Scientist: The target is the chemotaxis protein CheC from Oscillatoriales: MLLTEKQKIALSEFMKIVLSRRTATALSQLIGSDVTMKVAEVSLSPLSKLMTELPNQFNEDIVSVHQMFKGTMSGDALLLLNYSFAVKLTNLLRPDQEDYNLHLNVSSCEVLMEAGNILLNSYINMLGTLMGSQFTFSIPTFQIEPLPDLVKSLMMGKNEVRYVLMVDTTFQFYHNSVRGSLVFVSGVIPLSCLIKGIEASIDLAIPNP

The starting design is a 72-residue minibinder: SRDERIRRAIKGFIQLLLDFSEATGDESLKSKAEKFRDYFYRSDDVEVLRDIGDKFFLLFKLKKLIWEEENN

Predicted starting complex, target first:
């Protein structure tokens, strides 16, 4: 499935509205301090287009926190950060650390997985609320790899067309900012189930005369 | 005001839903959009209208994707 430019803009505006209502509360509760999240761009495309259309503009490994989700629809949810941004975010989330780290370590991995779990669960559970459904999530996994390897692993063993919803965002923490992406991958069958769920939710939301 | 901007956006979006449903022959979407329009004119509760509009917005995007694939 391909989206027109108007459809991409409209999905982007919808996701910005929905995400902006939920993100500050979840992260602030985790961190115990003020963190805000601004959505810069939202795109939806077939997964295969990412393999063929990715510009070679990334010169760093990608850090990913990955969960599978299951329910009315199923798929993969990922938090993606360039390596340098992952290091910066880890240092900001651990304010009492005496040593400034230039590299990720085991403690960094644990912090990023917890942050990723909160963000990914919040976004997918929001879709569940719209559909009148609940989702379950796998234990998160953590990887550091080049972007092409990540995309290849998401396609491995799949015979159906899958779609990627990519949400480019900035985490603002006091006087600092970190850029990242929330990525959701799903197949065609879950899309039909999502449509049916949204239709039912609309029917319940509009009062009869 | 903020409420006036939101209401104008919702009104325009309802018209988009009606135009799309007519152009594609989607009678289910047309019926739902007509109910939304009727409620829009009866309600002053901008937050409820916006919550309904958010649901229609996602539905519209998905139906347009499917329609374009079927008529490619």
């Amino acid at each position: 499935m391909l989206l027109t430019e108007k459809q991409k803009i409209a999905l982007s505006e919808f996701m910005k509205i929905v995400l902006s209502r939920r993100t500050a509360t979840a992260l602030s509760q985790l961190i115990g301090s003020d963190v805000t999240m601004k959505v810069a761009e939202v795109s939806l495309s077939p997964l295969s287009k990412l393999m063929t259309e990715l510009p070679n503009q990334f010169n760093e490994d990608i850090v990913s926190v990955h969960q599978m989700f299951k329910g009315t629809m199923s798929g993969d949810a990922l938090l993606l950060l360039n390596y340098s941004f992952a290091v910066k975010l880890t240092n900001l989330l651990r304010p009492d650390q005496e040593d400034y780290n230039l590299h990720l370590n085991v403690s960094s991995c644990e912090v990023l997985m917890e942050a990723g779990n909160i963000l990914l669960n919040s976004y997918i559970n929001m879709l569940g609320t719209l559909m009148g459904s609940q989702f379950t999530f796998s234990i998160p996994t953590f990887q550091i790899e080049p972007l092409p390897d990540l995309v290849k692993s998401l396609m491995m063993g799949k015979n159906e067309v899958r779609y990627v919803l990519m949400v480019d965002t900035t985490f603002q923490f006091y006087h600092n900012s970190v850029r990242g992406s929330l990525v959701f991958v799903s197949g065609v069958i879950p899309l039909s189930c999502l449509i049916k769920g949204i239709e039912a939710s609309i029917d319940l939301a509009i009062p009869n005369p | 005001s903020r409420d006036e901007r939101i209401r104008r956006a919702i009104k325009g979006f309802i018209q988009l839903l009606l135009d799309f449903s007519e152009a594609t022959g989607d009678e289910s979407l047309k019926s739902k959009a007509e109910k939304f329009r009727d409620y829009f004119y009866r309600s002053d509760d901008v937050e409820v209208l916006r919550d309904i509009g958010d649901k229609f917005f996602l539905l519209f995007k998905l139906k347009k994707l499917i329609w374009e694939e079927e008529n490619n």

How does it sit?

Colleague: Every structure and outcome here is computed, and none is confirmed by experiment. The binder's third helix makes most of the contact, laying Leu58, Leu59 and Leu62 against a hydrophobic target surface that includes Phe14, Leu194, Ile198 and Ile202. Its second helix reaches the target's C-terminal loop. Binder Lys32 and Lys63 form salt bridges with target Asp203 and Glu199, respectively.

Scientist: With that binder as the parent, would p.Leu16Gln plus p.Phe57Leu count as affinity-maturing?

Colleague: Yes, predicted affinity matures, and this becomes the parent. Binder position 16, in the first helix, has no lasting target contact either way. Leu57 rests against target Phe14 as the phenylalanine did, while binder Leu59 and Lys63 gain contact with target Ile195. A smaller side chain may let the helix settle differently, but neither change is tested alone.

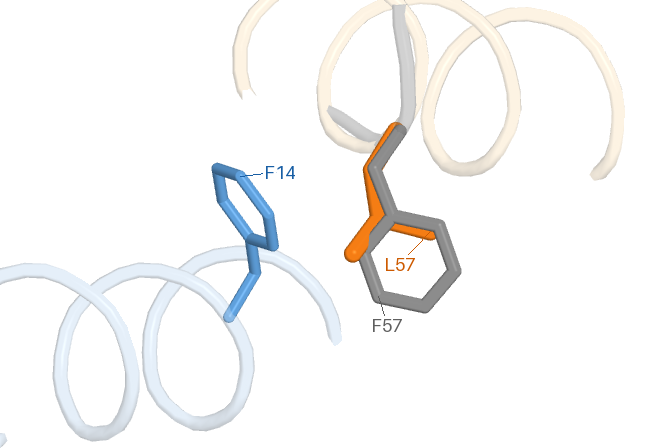
The p.Phe57Leu site beside target Phe14, with the old binder laid onto the new pose, the old side chain gray, the new orange and the target blue. In every panel, a dashed line is a polar contact in that particular model; the discussion ignores those that don't recur across predictions.

Scientist: Does p.Phe56Trp with p.Leu59Tyr leave the target bound more firmly than the parent does?

Colleague: No, far less firmly in the prediction, so the parent stays. Its Phe56 lies against target Ile202 and Ile206, and its Leu59 against Ile195, Glu199 and Ile202. The variant cannot be placed reliably. Larger rings may crowd this patch, though either change could be responsible.

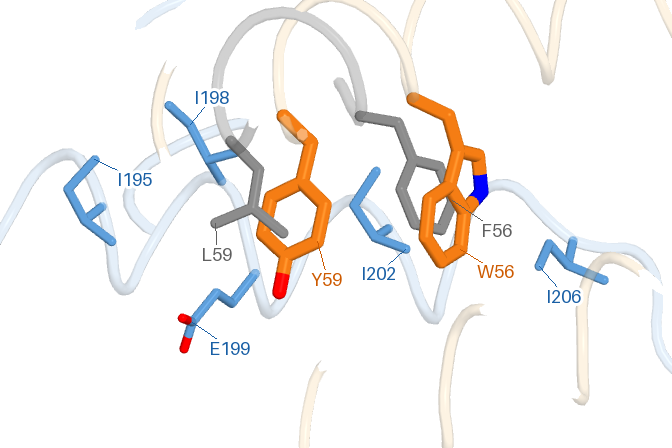
The changes p.Leu59Tyr and p.Phe56Trp, with target Ile195, Glu199, Ile202 and Ile206.

Scientist: How does binding shift, if at all, with p.Lys32Asn and p.Arg50Glu?

Colleague: Predicted binding shifts downward, and both are dropped. The parent's Lys32 touches target Glu199 and pairs with Asp203, a salt bridge that neutral asparagine cannot make. Binder Arg50 sits near target Arg21, so glutamate might relieve repulsion, yet the pair shows no net benefit. The variant's position is too uncertain to check either idea.

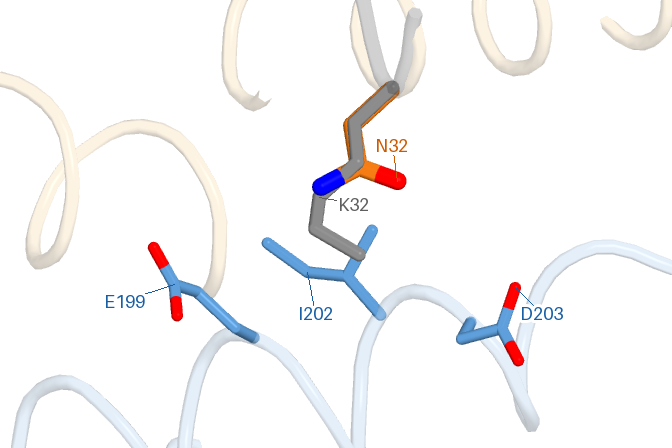
The p.Lys32Asn site near target Glu199, Ile202 and Asp203.

Scientist: Does p.Asp51Gln with p.Phe56Val enhance binding?

Colleague: No, it greatly reduces predicted binding, and the parent stands. Binder Asp51 has no stable partner in this parent, whereas Phe56 covers target Ile202 and Ile206. No dependable arrangement emerges for the variant. Valine is short and less suited to helices, so it may leave those isoleucines uncovered, but the lost charge could also matter.

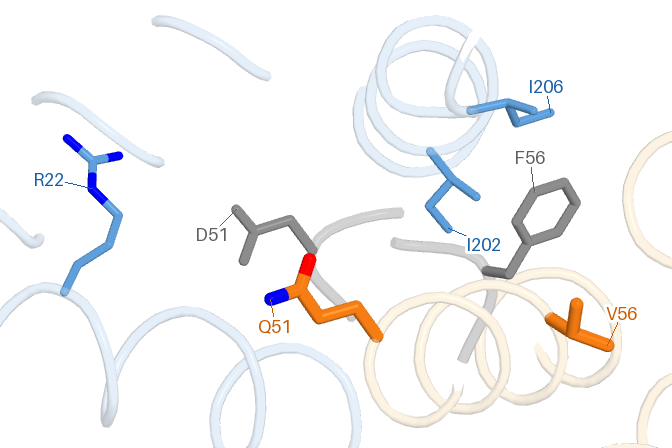
The changes p.Phe56Val and p.Asp51Gln, with target Arg22, Ile202 and Ile206.

Scientist: Would p.Lys35Gly with p.Ile52Phe tighten or loosen the grip?

Colleague: Loosen it severely, as modelled, so neither is kept. Binder Lys35 only grazes target Ile206, while binder Ile52 fits against Ala205 and Ile206. The variant has no trustworthy placement. Glycine could destabilize the second helix, or phenylalanine could be too bulky for the isoleucine's space.

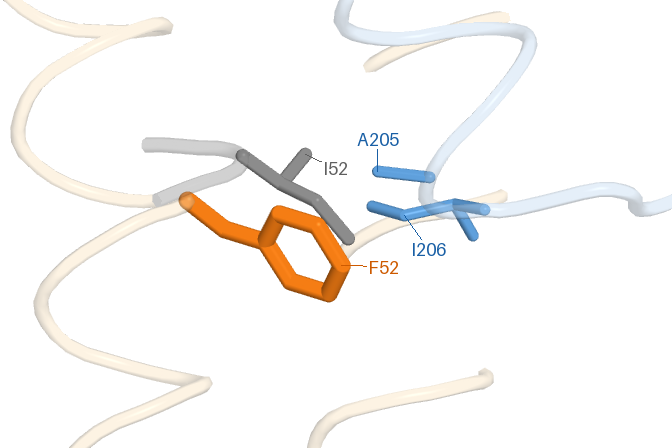
The p.Ile52Phe site beside target Ala205 and Ile206.

Scientist: Estimate whether p.Leu59Met with p.Ile66Tyr improves, impairs or maintains binding.

Colleague: It likely maintains predicted binding, and the parent is retained. Binder Met59 keeps target Glu199 and Ile202 and trades Ile195 for Ile198, suggesting that a flexible hydrophobic chain can stand in for leucine. Binder Tyr66 loses the isoleucine's contact with target Leu191, while binder Lys61 picks up target Phe14.

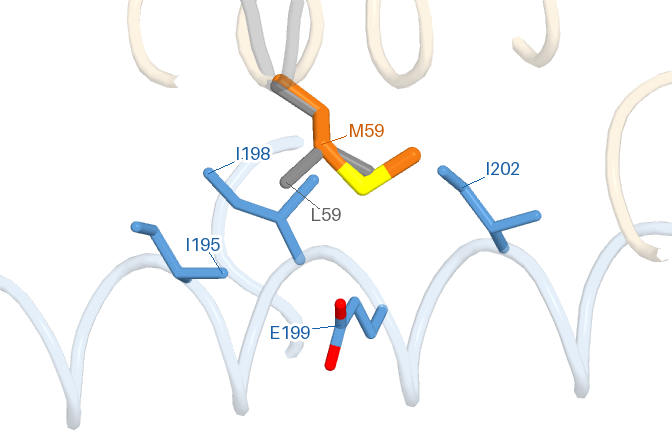
The p.Leu59Met site among target Ile195, Ile198, Glu199 and Ile202.

Scientist: Would p.Phe56Tyr with p.Leu58Met mature affinity?

Colleague: No, computed affinity erodes sharply, and both are set aside. The parent's Phe56 meets target Ile202 and Ile206, and its Leu58 spans target Phe14 and Ile198. The new contacts cannot be resolved. Tyrosine might push a hydroxyl into nonpolar surroundings, or methionine might fill leucine's space poorly.

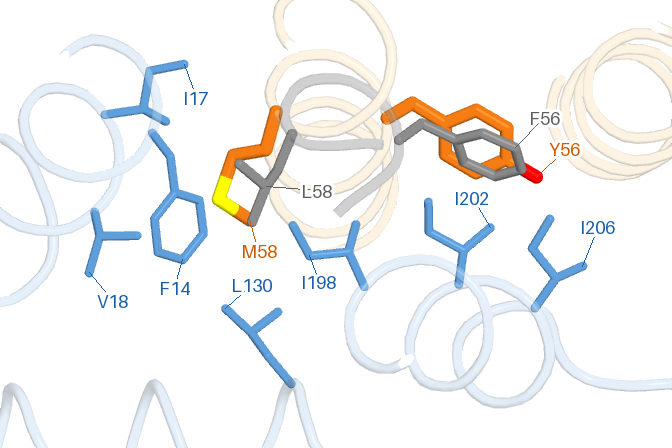
The changes p.Leu58Met and p.Phe56Tyr, with target Phe14, Ile198, Ile202 and Ile206.

Scientist: Is the target held more firmly with p.Lys55Val and p.Glu69Tyr?

Colleague: No, the predicted hold is much weaker, so the parent remains. Its Lys55 lies along target Ile202 and Ala205 and hydrogen-bonds to Ser201 and the Thr129 backbone. Its Glu69 hydrogen-bonds to target Thr4. Valine lacks lysine's reach and polar tip, a plausible cost, but the variant docks uncertainly and the tyrosine may contribute.

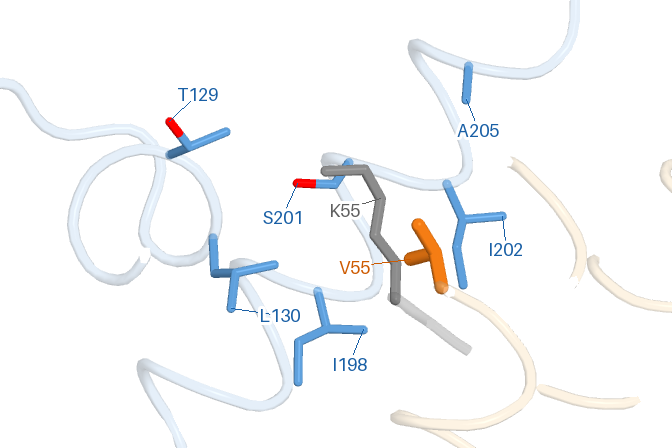
The p.Lys55Val site with target Thr129, Ser201, Ile202 and Ala205.

Scientist: Which way, if any, does binding shift with p.Val48Gln and p.Lys55Arg?

Colleague: Upward in the prediction, giving a new parent. Binder Gln48 brushes target Ala205 and Pro207, where valine had no persistent contact. Binder Arg55 keeps lysine's packing, but hydrogen-bonds to the backbone of target Ser201 and no longer to Thr129. Further along, the helix gives up contacts with target Ile195, and its Leu59 gains Ile198. A long, positive side chain seems to suit position 55, though the credit belongs to the pair.

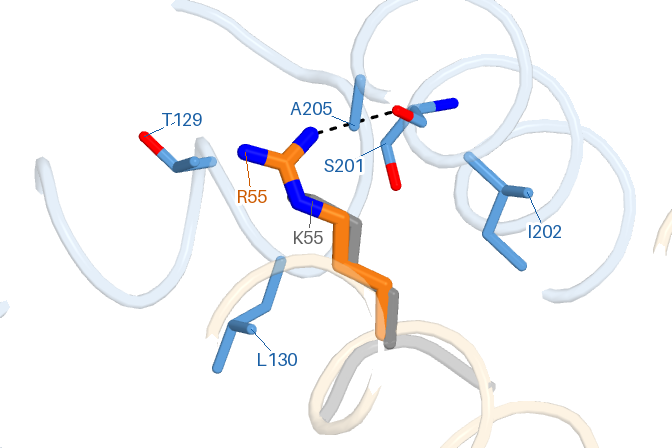
The p.Lys55Arg site with target Thr129, Leu130, Ser201, Ile202 and Ala205.

Scientist: Does p.Arg50Leu enhance binding?

Colleague: No, predicted binding is essentially unaltered, and the change is not kept. Binder Arg50 touches target Arg21 despite their like charges. Leucine removes both repulsion and contact, which may cancel out. Elsewhere, binder Gln48 gains a hydrogen bond to the target's Ala205 backbone, and binder Leu59 loses target Ile198.

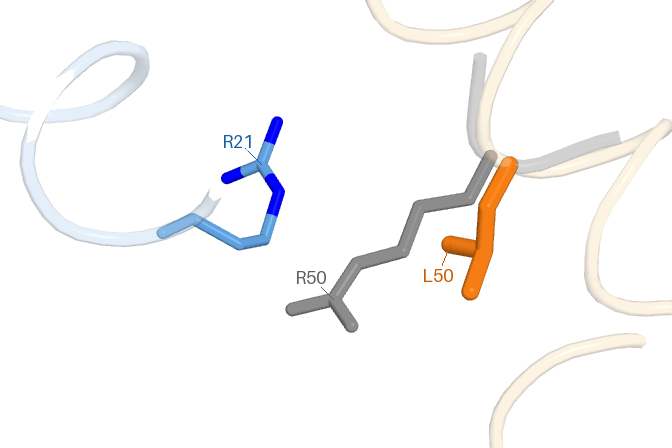
The p.Arg50Leu site beside target Arg21.

Scientist: Would p.Leu65Ala tighten or loosen the grip?

Colleague: Tighten it greatly, by prediction, and this becomes the parent. Near the end of the binder's third helix, Leu65 touched target Gln7, whereas alanine touches both Lys6 and Gln7. Binder Lys61 gains a salt bridge to target Glu13 and contact with Phe14, and binder Glu68 pairs with target Lys6. This trial isolates one change. My inference is that a small, helix-friendly residue allows a closer approach, bringing neighboring charges within reach of their partners.

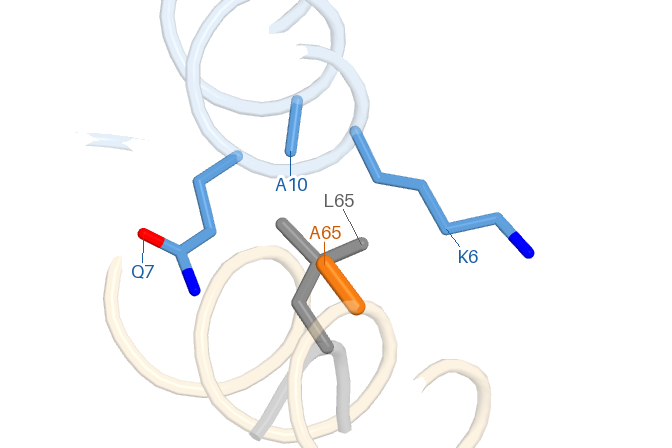
The p.Leu65Ala site facing target Lys6, Gln7 and Ala10.

Scientist: What is your estimate for p.Lys32His with p.Leu57Tyr?

Colleague: It likely impairs binding, as computed, so the parent stays. Binder His32 still touches target Glu199 and Ile202, but the salt bridge to Asp203 becomes a hydrogen bond. Binder Tyr57 keeps target Phe14 and adds Ile17. The binder's Ser28 gains a hydrogen bond to target Glu199, while its Lys35 and Lys61 lose Ile206 and Phe14, respectively. Mostly neutral histidine may suit this acidic patch less well, although the returning ring at 57 could also be costly.

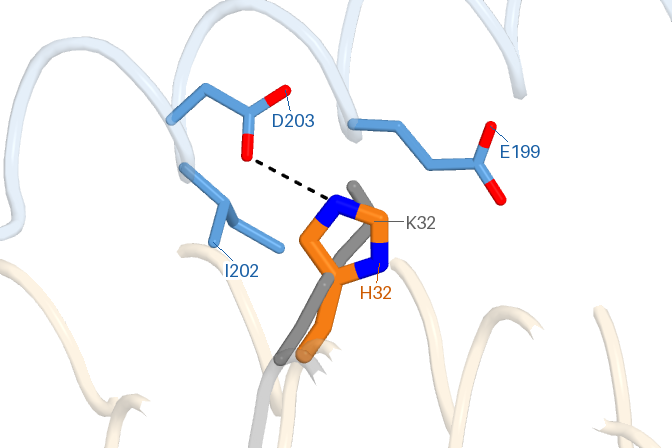
The p.Lys32His site near target Glu199, Ile202 and Asp203.

Scientist: Would p.Arg55Asp be considered an affinity-maturing change?

Colleague: No, it erodes predicted affinity heavily, and arginine stays. Binder Arg55 stretches across target Leu130, Ser201, Ile202 and Ala205. Aspartate manages only a hydrogen bond to Ser201 and contact with Ile202. The binder's Lys32 and Lys35 also lose packing, and its Asp51 loses a salt bridge to target Arg22. A short, acidic chain apparently cannot replace the long, positive one, even with a hydrogen bond.

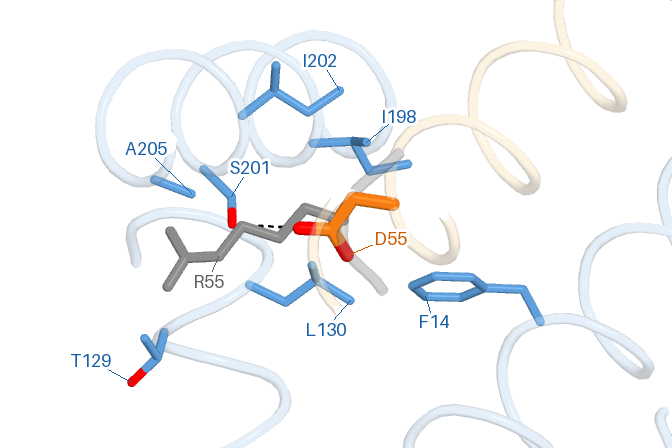
The p.Arg55Asp site with target Leu130, Ser201, Ile202 and Ala205.

Scientist: I'm curious whether p.Lys32Arg with p.Arg50Gln holds the target more firmly.

Colleague: No, about as firmly in the prediction, so the parent is unchanged. Binder Arg32 forms salt bridges with both target Glu199 and Asp203 but gives up Ile202, and binder Lys35 loses target Ile206. Binder Gln50 only skims target Arg21, without the former charge conflict. This fits a preference for positive charge at 32, with no evident reward for another bridge.

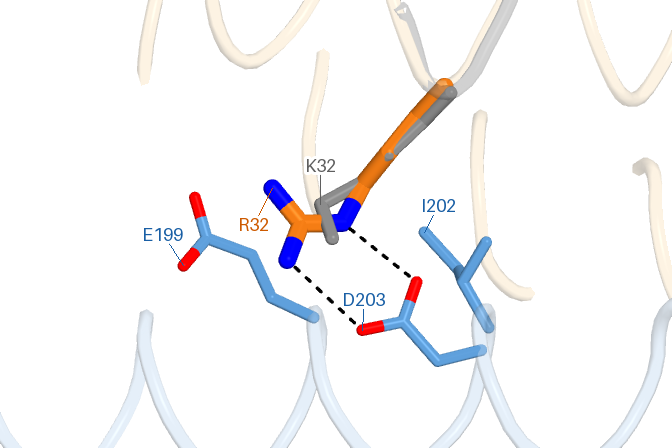
The p.Lys32Arg site near target Glu199, Ile202 and Asp203.

Scientist: Does binding shift with p.Phe56Leu and p.Lys61Val?

Colleague: Modelled binding doesn't appreciably shift, and neither is carried forward. Binder Leu56 keeps target Ile202 but loses Ile206. Binder Val61 keeps target Ala10 but loses Phe14 and the Glu13 salt bridge. So an aromatic ring at 56 seems dispensable if a suitably shaped hydrophobic chain still covers Ile202.

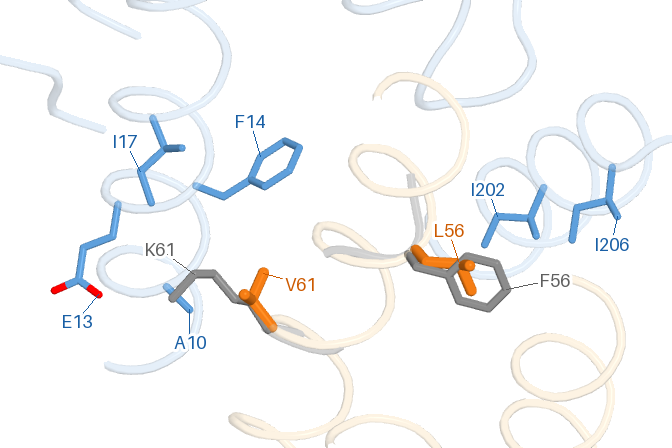
The changes p.Lys61Val and p.Phe56Leu, with target Ala10, Glu13, Phe14, Ile202 and Ile206.

Scientist: Does p.Phe36Glu with p.Ala65Pro enhance binding?

Colleague: No, expected binding falls steeply, and both are discarded. The parent's Phe36 hardly reaches target Ile206, while its Ala65 sits against target Lys6 and Gln7. The variant finds no convincing fit. Proline may distort the third helix, and replacing a hydrophobic ring with a charge may unsettle the binder's fold.

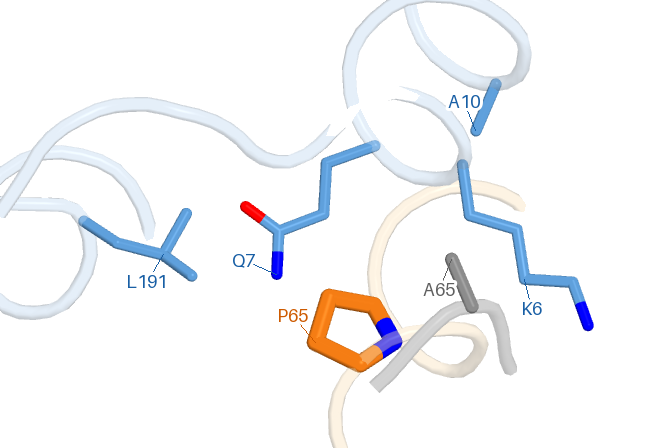
The p.Ala65Pro variant laid onto the earlier design's pose, with target Lys6, Gln7, Ala10 and Leu191.

Scientist: Would p.Phe56Leu with p.Leu62Glu tighten or loosen the grip?

Colleague: Loosen it drastically, in the prediction, so the parent stands. Its Phe56 contacts target Ile202 and Ile206, and its Leu62 nestles against target Leu11 and Leu194. The variant's placement is unreliable. Since Leu56 is tolerated alongside Val61, suspicion falls on binder Glu62, which would bury a charge among leucines.

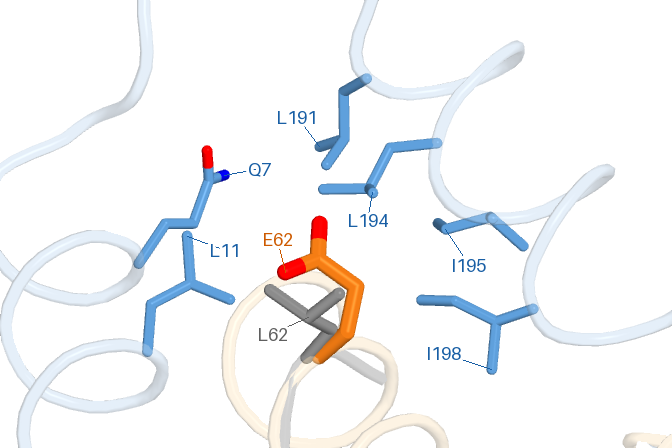
The p.Leu62Glu variant laid onto the earlier design's pose, with target Leu11, Leu191, Leu194 and Ile195.

Scientist: Estimate whether p.Lys61Leu improves, impairs or maintains binding.

Colleague: It likely maintains computed binding, and lysine is kept. Binder Leu61 still touches target Phe14 but loses Ala10 and the Glu13 salt bridge. As with valine here, that bridge appears expendable, perhaps because water competes for the charges.

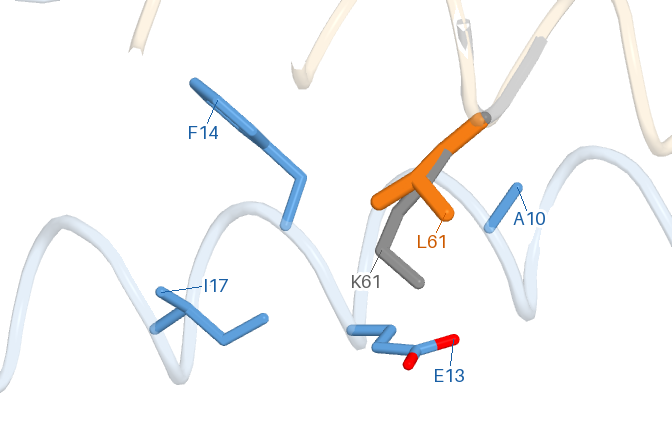
The p.Lys61Leu site with target Ala10, Glu13, Phe14 and Ile17.

Scientist: Which design ranks best overall?

Colleague: The one carrying p.Leu16Gln, p.Val48Gln, p.Lys55Arg, p.Phe57Leu and p.Leu65Ala. Its predicted binding is far better than the starting design's, and its interface is confidently modelled.

Its sequence is: SRDERIRRAIKGFIQQLLDFSEATGDESLKSKAEKFRDYFYRSDDVEQLRDIGDRFLLLFKLKKAIWEEENN

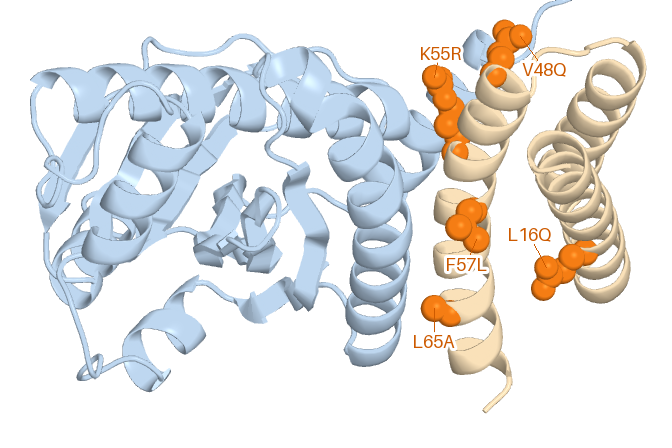
The whole final complex, with the target pale blue, the binder pale orange and side chains that differ from the start as orange spheres.

Scientist: What does this target want from a binder?

Colleague: The predictions favor a helix with a closely fitted hydrophobic face. Binder Ile52, Phe56, Leu58, Leu59 and Leu62 cover the target from Ile206 and Ile202 across to Phe14 and Leu11. Leucine is tolerated at 56 and methionine at 59. They also favor a long, positive side chain at binder position 55, lysine or arginine at 32 facing target Asp203, and alanine at 65 against target Lys6 and Gln7. Binder positions 50 and 61 are more forgiving.

The clearest things to avoid are aspartate at 55 and leucine's bulk at 65. From paired changes, and so less certainly, the predictions also disfavor a charge at 62, bulkier aromatics at 52, 56 or 59, valine at 55 or 56, and glycine or proline within the contacting helices.